# An antibody Fv against a Neisseriales DNA-binding protein

An arginine sits on a helix of the target, offering a charged tip to pair with and a long flank to pack against. The target is a DNA-binding protein from Neisseriales, possibly a single domain of it, and the binder is an antibody Fv. All structures here are modelled, and computation alone decides whether an edit strengthens, weakens or maintains binding.

Target sequence: MELSVYIHCVGDETAARQFGVAIRTASSWRRMERAPSPQQALKIVELSAGKVDWKGIYAPYARHRLRRAGERSLPSSLLLGD

Starting design: VH: QVQLQQSGAELVKPGASVKLSCKASGYTFISPYFYWVKQRPGQGLEWIGEINLIDGKTNFNEKFKSKATLTVDKSSSTAYMQLSSLTSEDSAVYYCTRGFFAEYWGQGTLVTVSA VL: DIQMTQSPASLSVSVGETVTITCRASENINGNLAWYQQKQGKSPQLLVYAGKYKADGVPSRFSGSGSGTQYSLKINSLQSEDFGSYYCQHQSSSSSTFGGGTKLEIK

Co-folded model of the target and the binder:
């Protein structure tokens, strides 16, 4: 399950309470403006019993950042690596 | 794995109180909330309330706010529910649950209130 | 308080039939709804969370759907082990509500 979908489902206040973060942090994750740190992501995965998994936390965020980087005309080699 | 072990069946008289326990075991990191649920014989599930193991904060279904008292012992990962002023309406199986979606359930504790 | 209206209250059906159970919330719950199965004398077990996601080990014949205020649990090709009671649940930041339940009986 994607983290942004989870937070939309339960609401920012509930997600913040469950994950032990500020409401604005939960909303920034929902909007994909920020991603959890690795330590926060581990906590999310464990607290949700894997229902919100590593892929669901980072893959949507990475695609969102890649789209925005393309809109800003970044060189393709920076976006795709080698 | 998370396991929830509840205390044994209770046979009590009207007007008395009873204290039920729910011990969590397992070494996985999980949500600190314990939830309590009532089920009368042949009937559905009713949410009683919740308690946070870390800070002891509670929320209640208004119906149960004067009936139930929730406490925790953090050192033993055990939640307690005391039911007061028992009547026949309190005869039920009581469950404790944990997890964001209440995915972990205890085996239930039967409380029978009999004159 | 959010109210959950579950229907039907009971069903009598045969093995192999398809069953649909519904829950209606008094207001939008954004898919924050779980489905549980309770076999007689046992604790409830989670089937579906967040409206449509199957819990681990739940057979593929179970599916959840819905949005807003209306949600459904569908059981395709009912098996003998599927008889029992089913409940929906919505949980908010400070409270929780179960539907009234659906008893699924063999015809």
């Amino acid at each position: 399950m994607e983290l942004s979908v989870y937070i939309h489902c339960v609401g920012d206040e509930t997600a913040a309470r469950q994950f032990g973060v500020a409401i604005r942090t939960a909303s920034s994750w929902r909007r994909m403006e920020r991603a959890p740190s690795p330590q926060q992501a581990l906590k999310i995965v464990e607290l949700s019993a894997g229902k919100v998994d590593w892929k669901g936390i980072y893959a949507p965020y990475a695609r969102h950042r890649l789209r925005r980087a393309g809109e800003r005309s970044l060189p393709s080699s920076l976006l795709l690596g080698d | 794995q998370v396991q929830l072990q509840q205390s044994g069946a209770e046979l009590v008289k009207p007007g008395a109180s009873v204290k039920l326990s729910c011990k969590a075991s397992g070494y996985t990191f999980i949500s600190p909330y314990f939830y309590w649920v009532k089920q009368r014989p042949g009937q559905g599930l009713e949410w009683i309330g919740e308690i946070n193991l870390i800070d002891g904060k509670t929320n209640f279904n208004e119906k149960f706010k004067s009936k139930a008292t929730l406490t925790v012992d953090k050192s033993s990962s055990t939640a307690y529910m005391q039911l007061s002023s028992l009547t026949s309406e309190d005869s039920a199986v009581y469950y404790c649950t944990r997890g964001f979606f209440a995915e972990y359930w205890g085996q239930g504790t039967l409380v029978t209130v009999s004159a | 308080d959010i109210q959950m209206t579950q229907s039907p209250a009971s069903l009598s059906v045969s093995v192999g039939e398809t069953v649909t159970i519904t829950c209606r919330a008094s207001e939008n719950i954004n898919g924050n709804l779980a489905w549980y199965q309770q076999k007689q004398g046992k604790s409830p077990q989670l089937l579906v969370y967040a409206g449509k996601y199957k819990a681990d080990g739940v057979p593929s014949r179970f599916s959840g759907s819905g949005s807003g205020t209306q949600y459904s649990l569908k059981i395709n090709s009912l098996q003998s082990e599927d008889f029992g009671s089913y409940y929906c649940q919505h949980q908010s930041s400070s409270s929780s509500t179960f539907g009234g339940g659906t008893k699924l009986e063999i015809k």

Numbering runs sequentially along each chain. H: and L: mark the binder's heavy and light chains, and residues without a prefix belong to the target. The arginine is Arg17, which starts in a salt bridge with H:Glu50. Each candidate is made from the incumbent, the best design so far, and compared with it.

## The contacts at Arg17 and Lys51

Here's my read on H:Y33F with H:E103D: probably a gain in affinity. In CDR-H1, H:Phe33 gives up the tyrosine's hydrogen bond to Arg17 but still packs against it. In CDR-H3, the shorter H:Asp103 keeps the salt bridge to Lys51, while H:Phe101 loses contact with that lysine. The hydroxyl appears dispensable, but the contacts do not explain the gain, and neither edit can claim it alone. Both are carried forward.

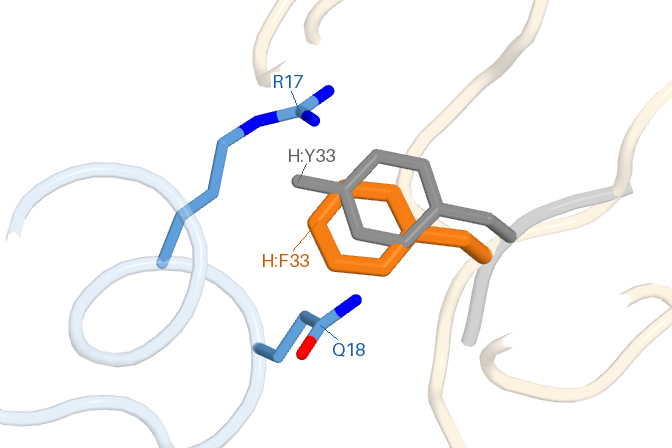
H:Y33F beside Arg17 and Gln18, with the old side chain gray, the new one orange and target residues blue. In every panel, a dashed line is a polar contact in that particular model; the discussion ignores those that don't recur across predictions.

## The light-chain loops and the aromatic contacts

With L:G31K and L:S93G in place, the target is predicted to be engaged far worse than by the incumbent. The binder adopts a different pose. L:Gly31 in CDR-L1 grazes Cys9, whereas the lysine grazes Glu46. In CDR-L3, position 93 leaves Glu13, Thr14 and Arg17 for a backbone hydrogen bond to Lys51. Either edit could be responsible, and neither is kept.

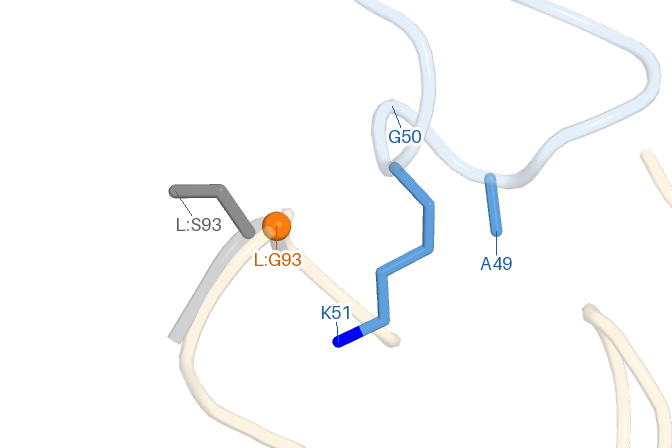
L:S93G with Ala49, Gly50 and Lys51, the old binder overlaid on the candidate.

The L:Y49S and L:Y53E pair seems to hurt predicted binding badly. Framework residue L:Tyr49 packs against Met1 and Lys51, and L:Tyr53 in CDR-L2 also rests on Met1. The pose changes, leaving the serine without a stable contact and the glutamate against Leu47. Losing both rings plausibly removes the surface that seats this side of the target. The incumbent stays.

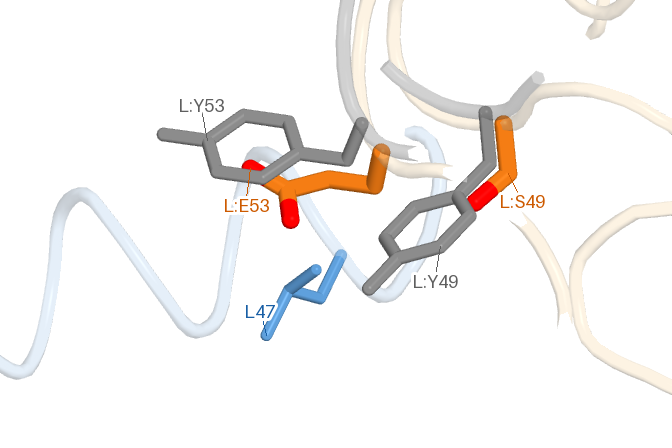
L:Y49S and L:Y53E with Leu47, the old binder overlaid on the candidate.

If L:G31K were made alone, binding would probably be severely compromised. The pose shifts again, and the light touch on Cys9 becomes a light touch on Glu46. This edit is therefore enough to produce a loss like that of the earlier pair. A long, charged side chain may not fit where glycine approaches the target, so L:Gly31 remains.

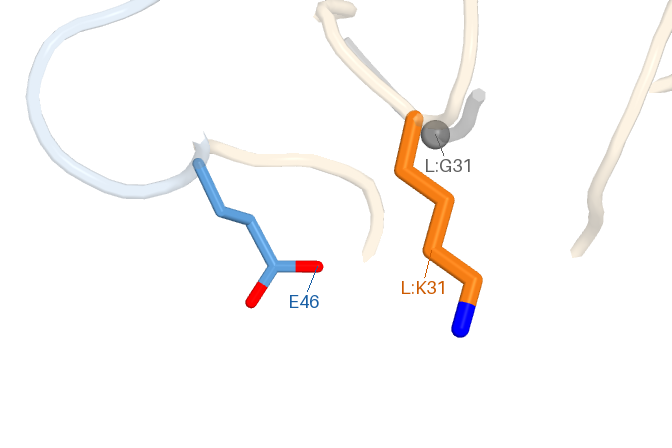
L:G31K with Glu46, the old binder overlaid on the candidate.

According to the structural model, H:F100H with L:Y53V sharply decreases binding. In the incumbent, H:Phe100 of CDR-H3 nestles among Tyr6, Gln18, Phe19, Leu47 and Ser48, while L:Tyr53 covers Met1. The candidate cannot be placed reliably on the target. A polar histidine may suit that largely hydrophobic pocket poorly, and valine has less reach than tyrosine, but the effects cannot be separated. Both edits are dropped.

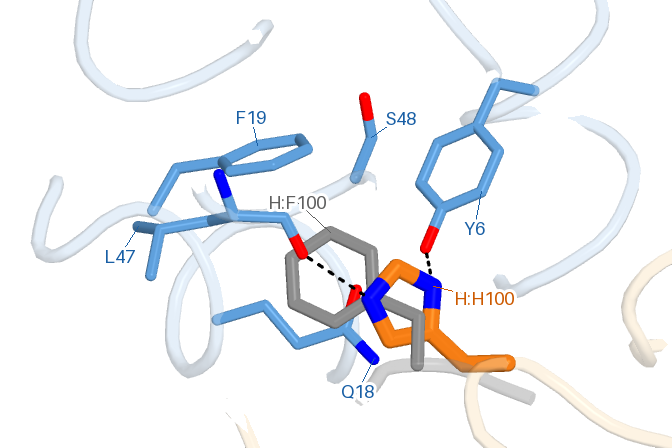
H:F100H with Tyr6, Gln18, Phe19, Leu47 and Ser48.

If we introduce H:S31F and L:Y49E, we expect much looser binding. H:Ser31 in CDR-H1 only brushes Leu47, while L:Tyr49 lies against Met1 and Lys51. No dependable pose emerges after the edits. Added bulk on the heavy chain could contribute, as could the missing light-chain ring, and the incumbent stands.

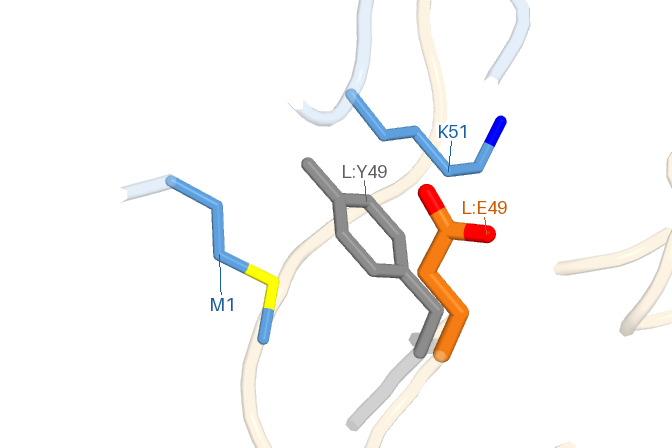
L:Y49E with Met1 and Lys51, the candidate overlaid on the incumbent.

## CDR-H3 and the neighborhood of Lys51

My read on H:A102Y is a probable gain in affinity. Neither alanine nor tyrosine holds a steady target contact at this CDR-H3 position, but the adjacent H:Phe101 regains its packing on Lys51. The larger side chain may brace the loop and so act indirectly. This candidate becomes the incumbent.

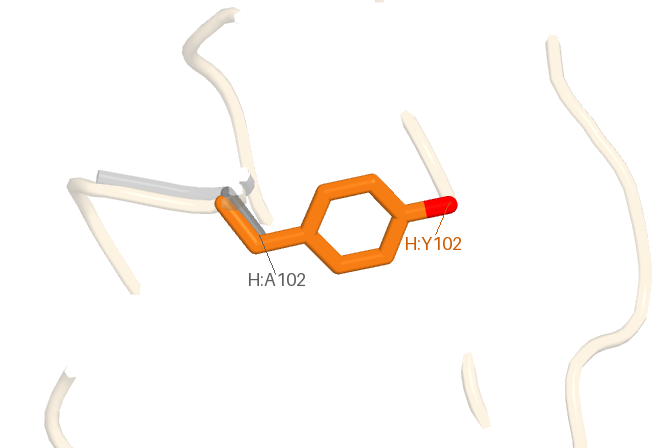
H:A102Y, with no target residue near enough to draw.

With L:Y49L in place, the model has the target engaged far worse than by the incumbent. The tyrosine's packing on Met1 and Lys51 gives way to an uncertain pose. Since this edit comes alone, hydrophobicity seems insufficient here: a branched leucine lacks both the flat face and the hydroxyl of tyrosine. L:Tyr49 stays.

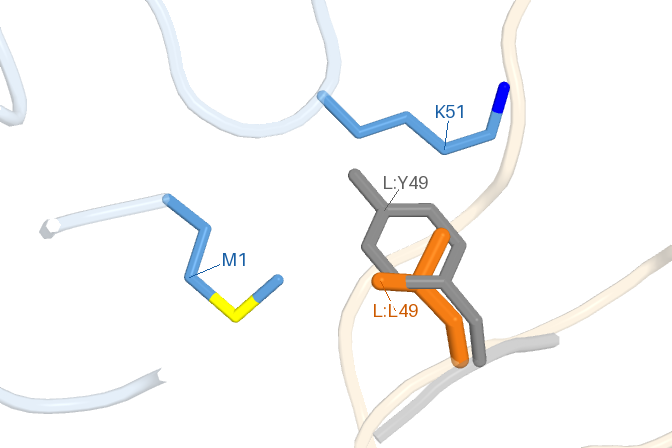
L:Y49L with Met1 and Lys51.

## The helical face from His8 to Gln18 and its flanks

The L:S93H edit seems to hurt predicted binding. The serine packs on Glu13 and makes a backbone hydrogen bond to Arg17. Histidine keeps both, adding a hydrogen bond to Glu13 and a backbone one to Thr14. These contacts do not explain the loss, though burying a polar ring could cost more than its bonds return. The edit is discarded.

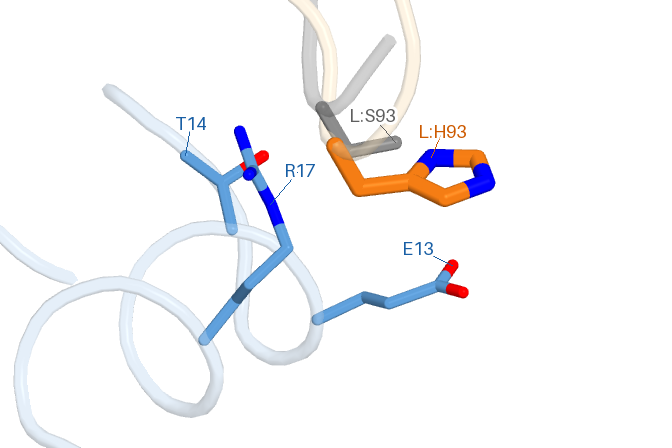
L:S93H with Glu13, Thr14 and Arg17.

If H:F100L and L:S93W were made, binding would probably be compromised. H:Leu100 touches the same Gln18, Phe19, Leu47 and Ser48 as the phenylalanine, though perhaps less snugly. L:Trp93 retains the backbone bond to Arg17 and packs against it, but lets go of Glu13. Either a less filled pocket or a bulky ring in CDR-L3 could account for the loss, and neither edit is kept.

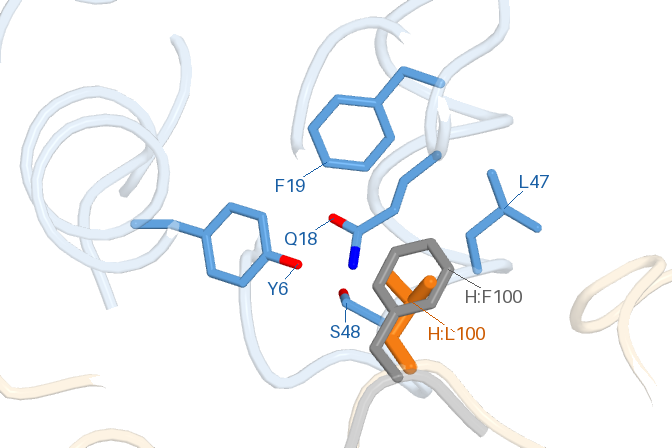
H:F100L with Tyr6, Gln18, Phe19, Leu47 and Ser48.

According to the model, L:N32F with L:Y49L greatly decreases binding. L:Asn32 in CDR-L1 packs on Cys9 and Val10, and L:Tyr49 on Met1 and Lys51, but the candidate has no trustworthy pose. L:Y49L already does comparable damage alone, so we learn only that the phenylalanine does not rescue it. The incumbent holds.

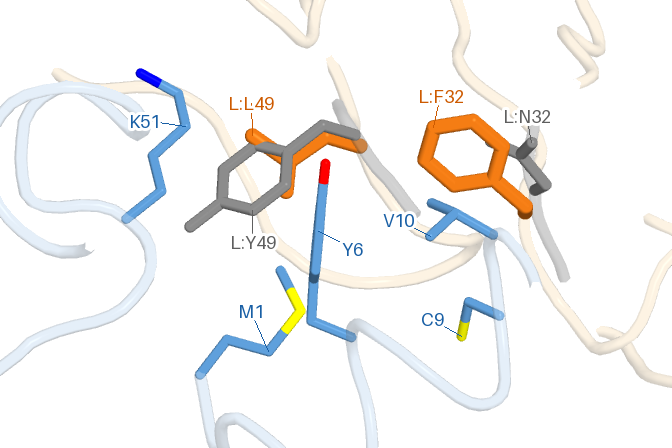
L:N32F and L:Y49L with Met1, Tyr6, Cys9, Val10 and Lys51.

If we introduce L:N30Q and L:S92L, the prediction is much looser binding. In CDR-L1, the asparagine's faint contact with His8 and Cys9 becomes glutamine packing on His8. In CDR-L3, leucine skims Thr14 just as serine does. Such small contact changes leave the large loss unexplained, and both edits are set aside.

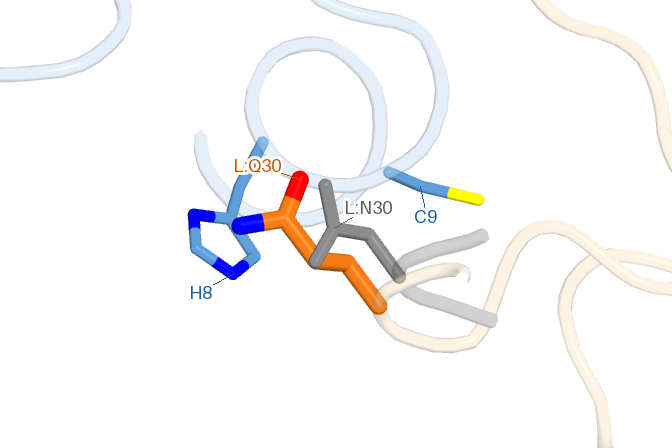
L:N30Q with His8 and Cys9.

Here's my read on H:D103E with L:Y49H: probably a large loss in affinity. The incumbent meets Lys51 with both the H:Asp103 salt bridge and the L:Tyr49 ring, which also covers Met1. The candidate finds no convincing placement. Glutamate makes that salt bridge in the starting design, so suspicion falls mainly on the smaller, more polar histidine, although it is not tested alone. Neither edit is adopted.

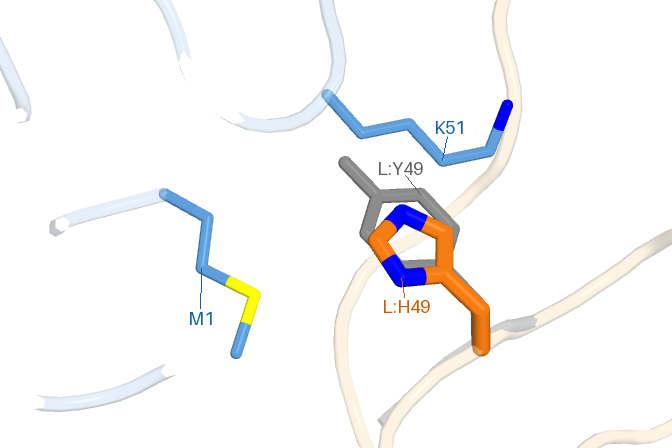
L:Y49H with Met1 and Lys51, the candidate overlaid on the incumbent.

With L:S93G alone, the target is predicted to be engaged about as well as by the incumbent. Glycine loses the packing on Glu13 but makes backbone hydrogen bonds to Thr14 and Arg17, and H:Tyr35 gains a hydrogen bond to Gln18. The serine side chain thus looks optional, which further implicates L:G31K in their earlier pairing. With no clear gain, L:Ser93 stays.

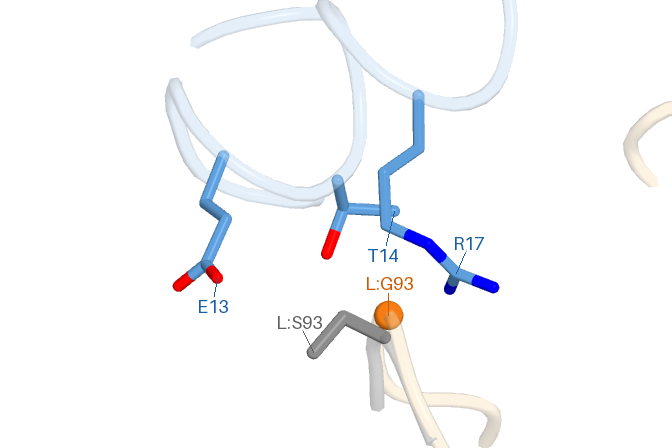
L:S93G with Glu13, Thr14 and Arg17.

## Around CDR-L2 and the rim of the interface

The L:K52S and L:A55N pair seems to help predicted binding. Both sit in CDR-L2, where neither original residue holds a steady target contact. L:Ser52 remains uninvolved, L:Asn55 just reaches Lys51, and H:Tyr35 picks up the hydrogen bond to Gln18. That bond also appears with L:S93G without a net gain, so it is an incomplete explanation. Removing a positive charge from a loop near Lys51 might contribute. Both edits enter the incumbent, with credit unassigned.

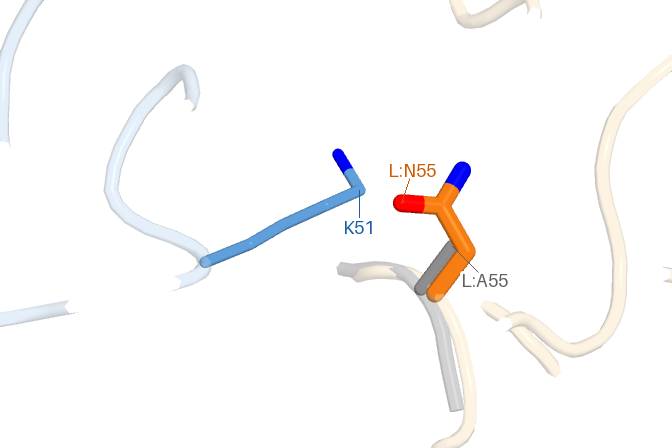
L:A55N with Lys51.

If H:L53P and L:K54L were made, binding would probably be untouched. These positions, in CDR-H2 and CDR-L2 respectively, lack stable target contacts before and after. Elsewhere, H:Tyr27 packs on Glu46, and H:Thr28 and H:Phe29 form backbone hydrogen bonds to it, while L:Ser93 loses a hydrogen bond the incumbent makes to Glu13. The gains and the loss may cancel, and the incumbent is retained.

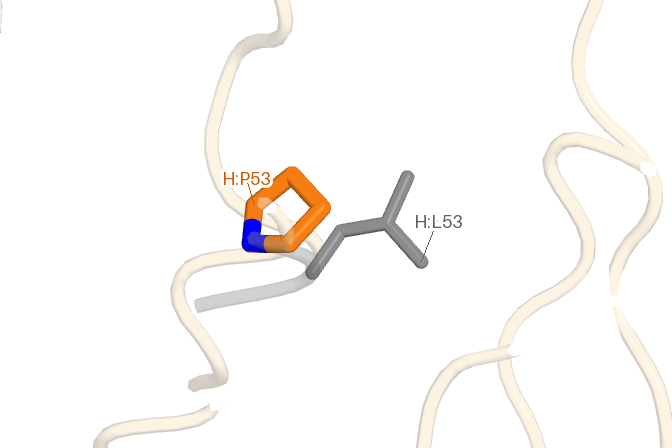
H:L53P, with no target residue within drawing range.

According to the structural model, H:Y27N with L:S93K leaves binding essentially unaffected. Position 27 in CDR-H1 has no steady contact as either residue. L:Lys93 replaces the serine's hydrogen bond to Glu13 with a salt bridge and keeps the backbone bond to Arg17, but loses Thr14. The new charge pair may only repay what is given up. Neither edit is carried forward.

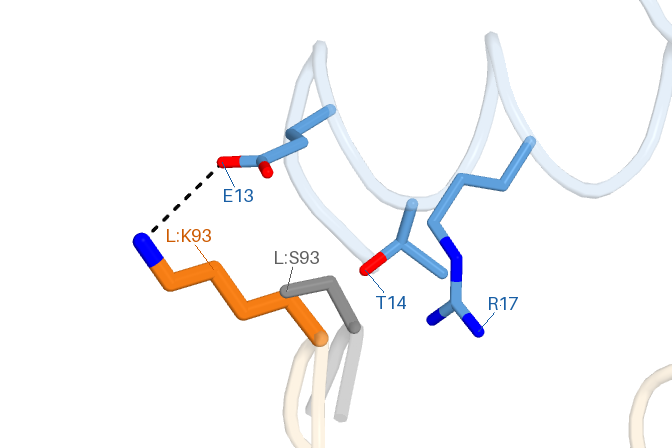
L:S93K with Glu13, Thr14 and Arg17.

If we introduce L:Y49E alone, we expect far looser binding. The tyrosine packs on Lys51 in the incumbent, whereas the glutamate candidate settles into no reliable pose. An opposite charge seems no substitute for a ring against this lysine, which already has H:Asp103 as a partner. The edit is rejected.

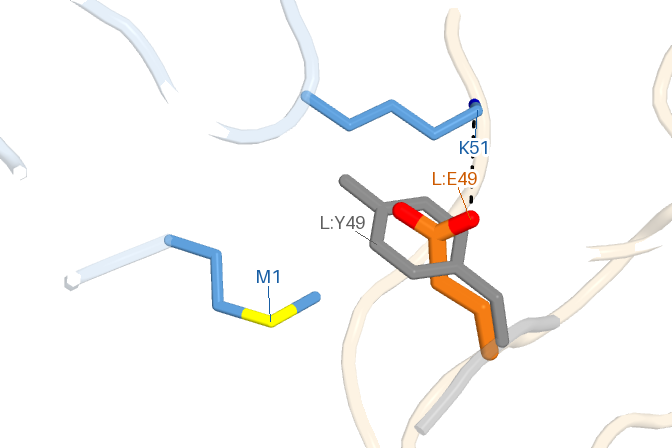
L:Y49E with Met1 and Lys51.

## The whole interface

The best design carries H:Y33F, H:A102Y, H:E103D, L:K52S and L:A55N. It is predicted to bind far better than the starting design, with a confidently modelled interface.

Final design: VH: QVQLQQSGAELVKPGASVKLSCKASGYTFISPFFYWVKQRPGQGLEWIGEINLIDGKTNFNEKFKSKATLTVDKSSSTAYMQLSSLTSEDSAVYYCTRGFFYDYWGQGTLVTVSA VL: DIQMTQSPASLSVSVGETVTITCRASENINGNLAWYQQKQGKSPQLLVYAGSYKNDGVPSRFSGSGSGTQYSLKINSLQSEDFGSYYCQHQSSSSSTFGGGTKLEIK

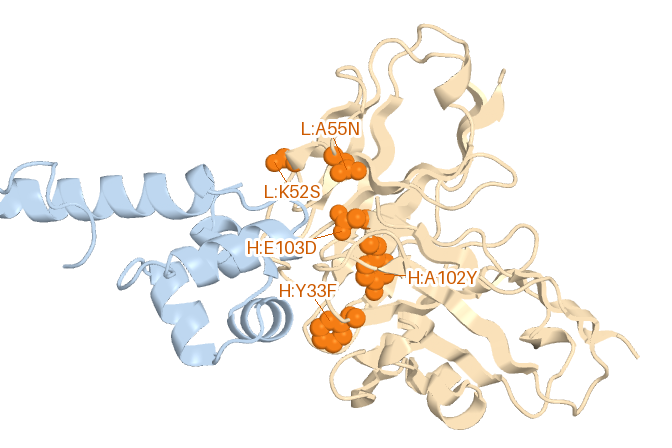
The final complex, with the target pale blue, the binder pale orange and side chains that differ from the start as orange spheres.

The predictions favor a binder that meets both Arg17 and Lys51 with an acid and aromatic packing. H:Glu50 and H:Phe33 serve Arg17, while H:Asp103, H:Phe101 and L:Tyr49 serve Lys51. Tyrosine at L:49 is the clearest preference, since every candidate replacing it fares far worse, including those with leucine or glutamate alone.

H:Phe100 fills the pocket of Tyr6, Gln18, Phe19, Leu47 and Ser48, and L:Tyr53 covers Met1. Both rings look worth keeping, although their replacements come only in pairs. L:Asn32 packs on Cys9 and Val10, and the hydroxyl-bearing H:Ser31 and H:Tyr35 hydrogen bond to Gln18. L:93 keeps its backbone bond to Arg17 with varied side chains, but serine, glycine or lysine appears preferable to a ring.

The predictions disfavor lysine in place of L:Gly31 and enlarging L:Asn30 and L:Ser92 together, and they do not reliably reward extra hydrogen bonds or salt bridges. They favor preserving the central contacts while adjusting nearby positions, as with tyrosine at H:102 and the neutral, polar pair at L:52 and L:55.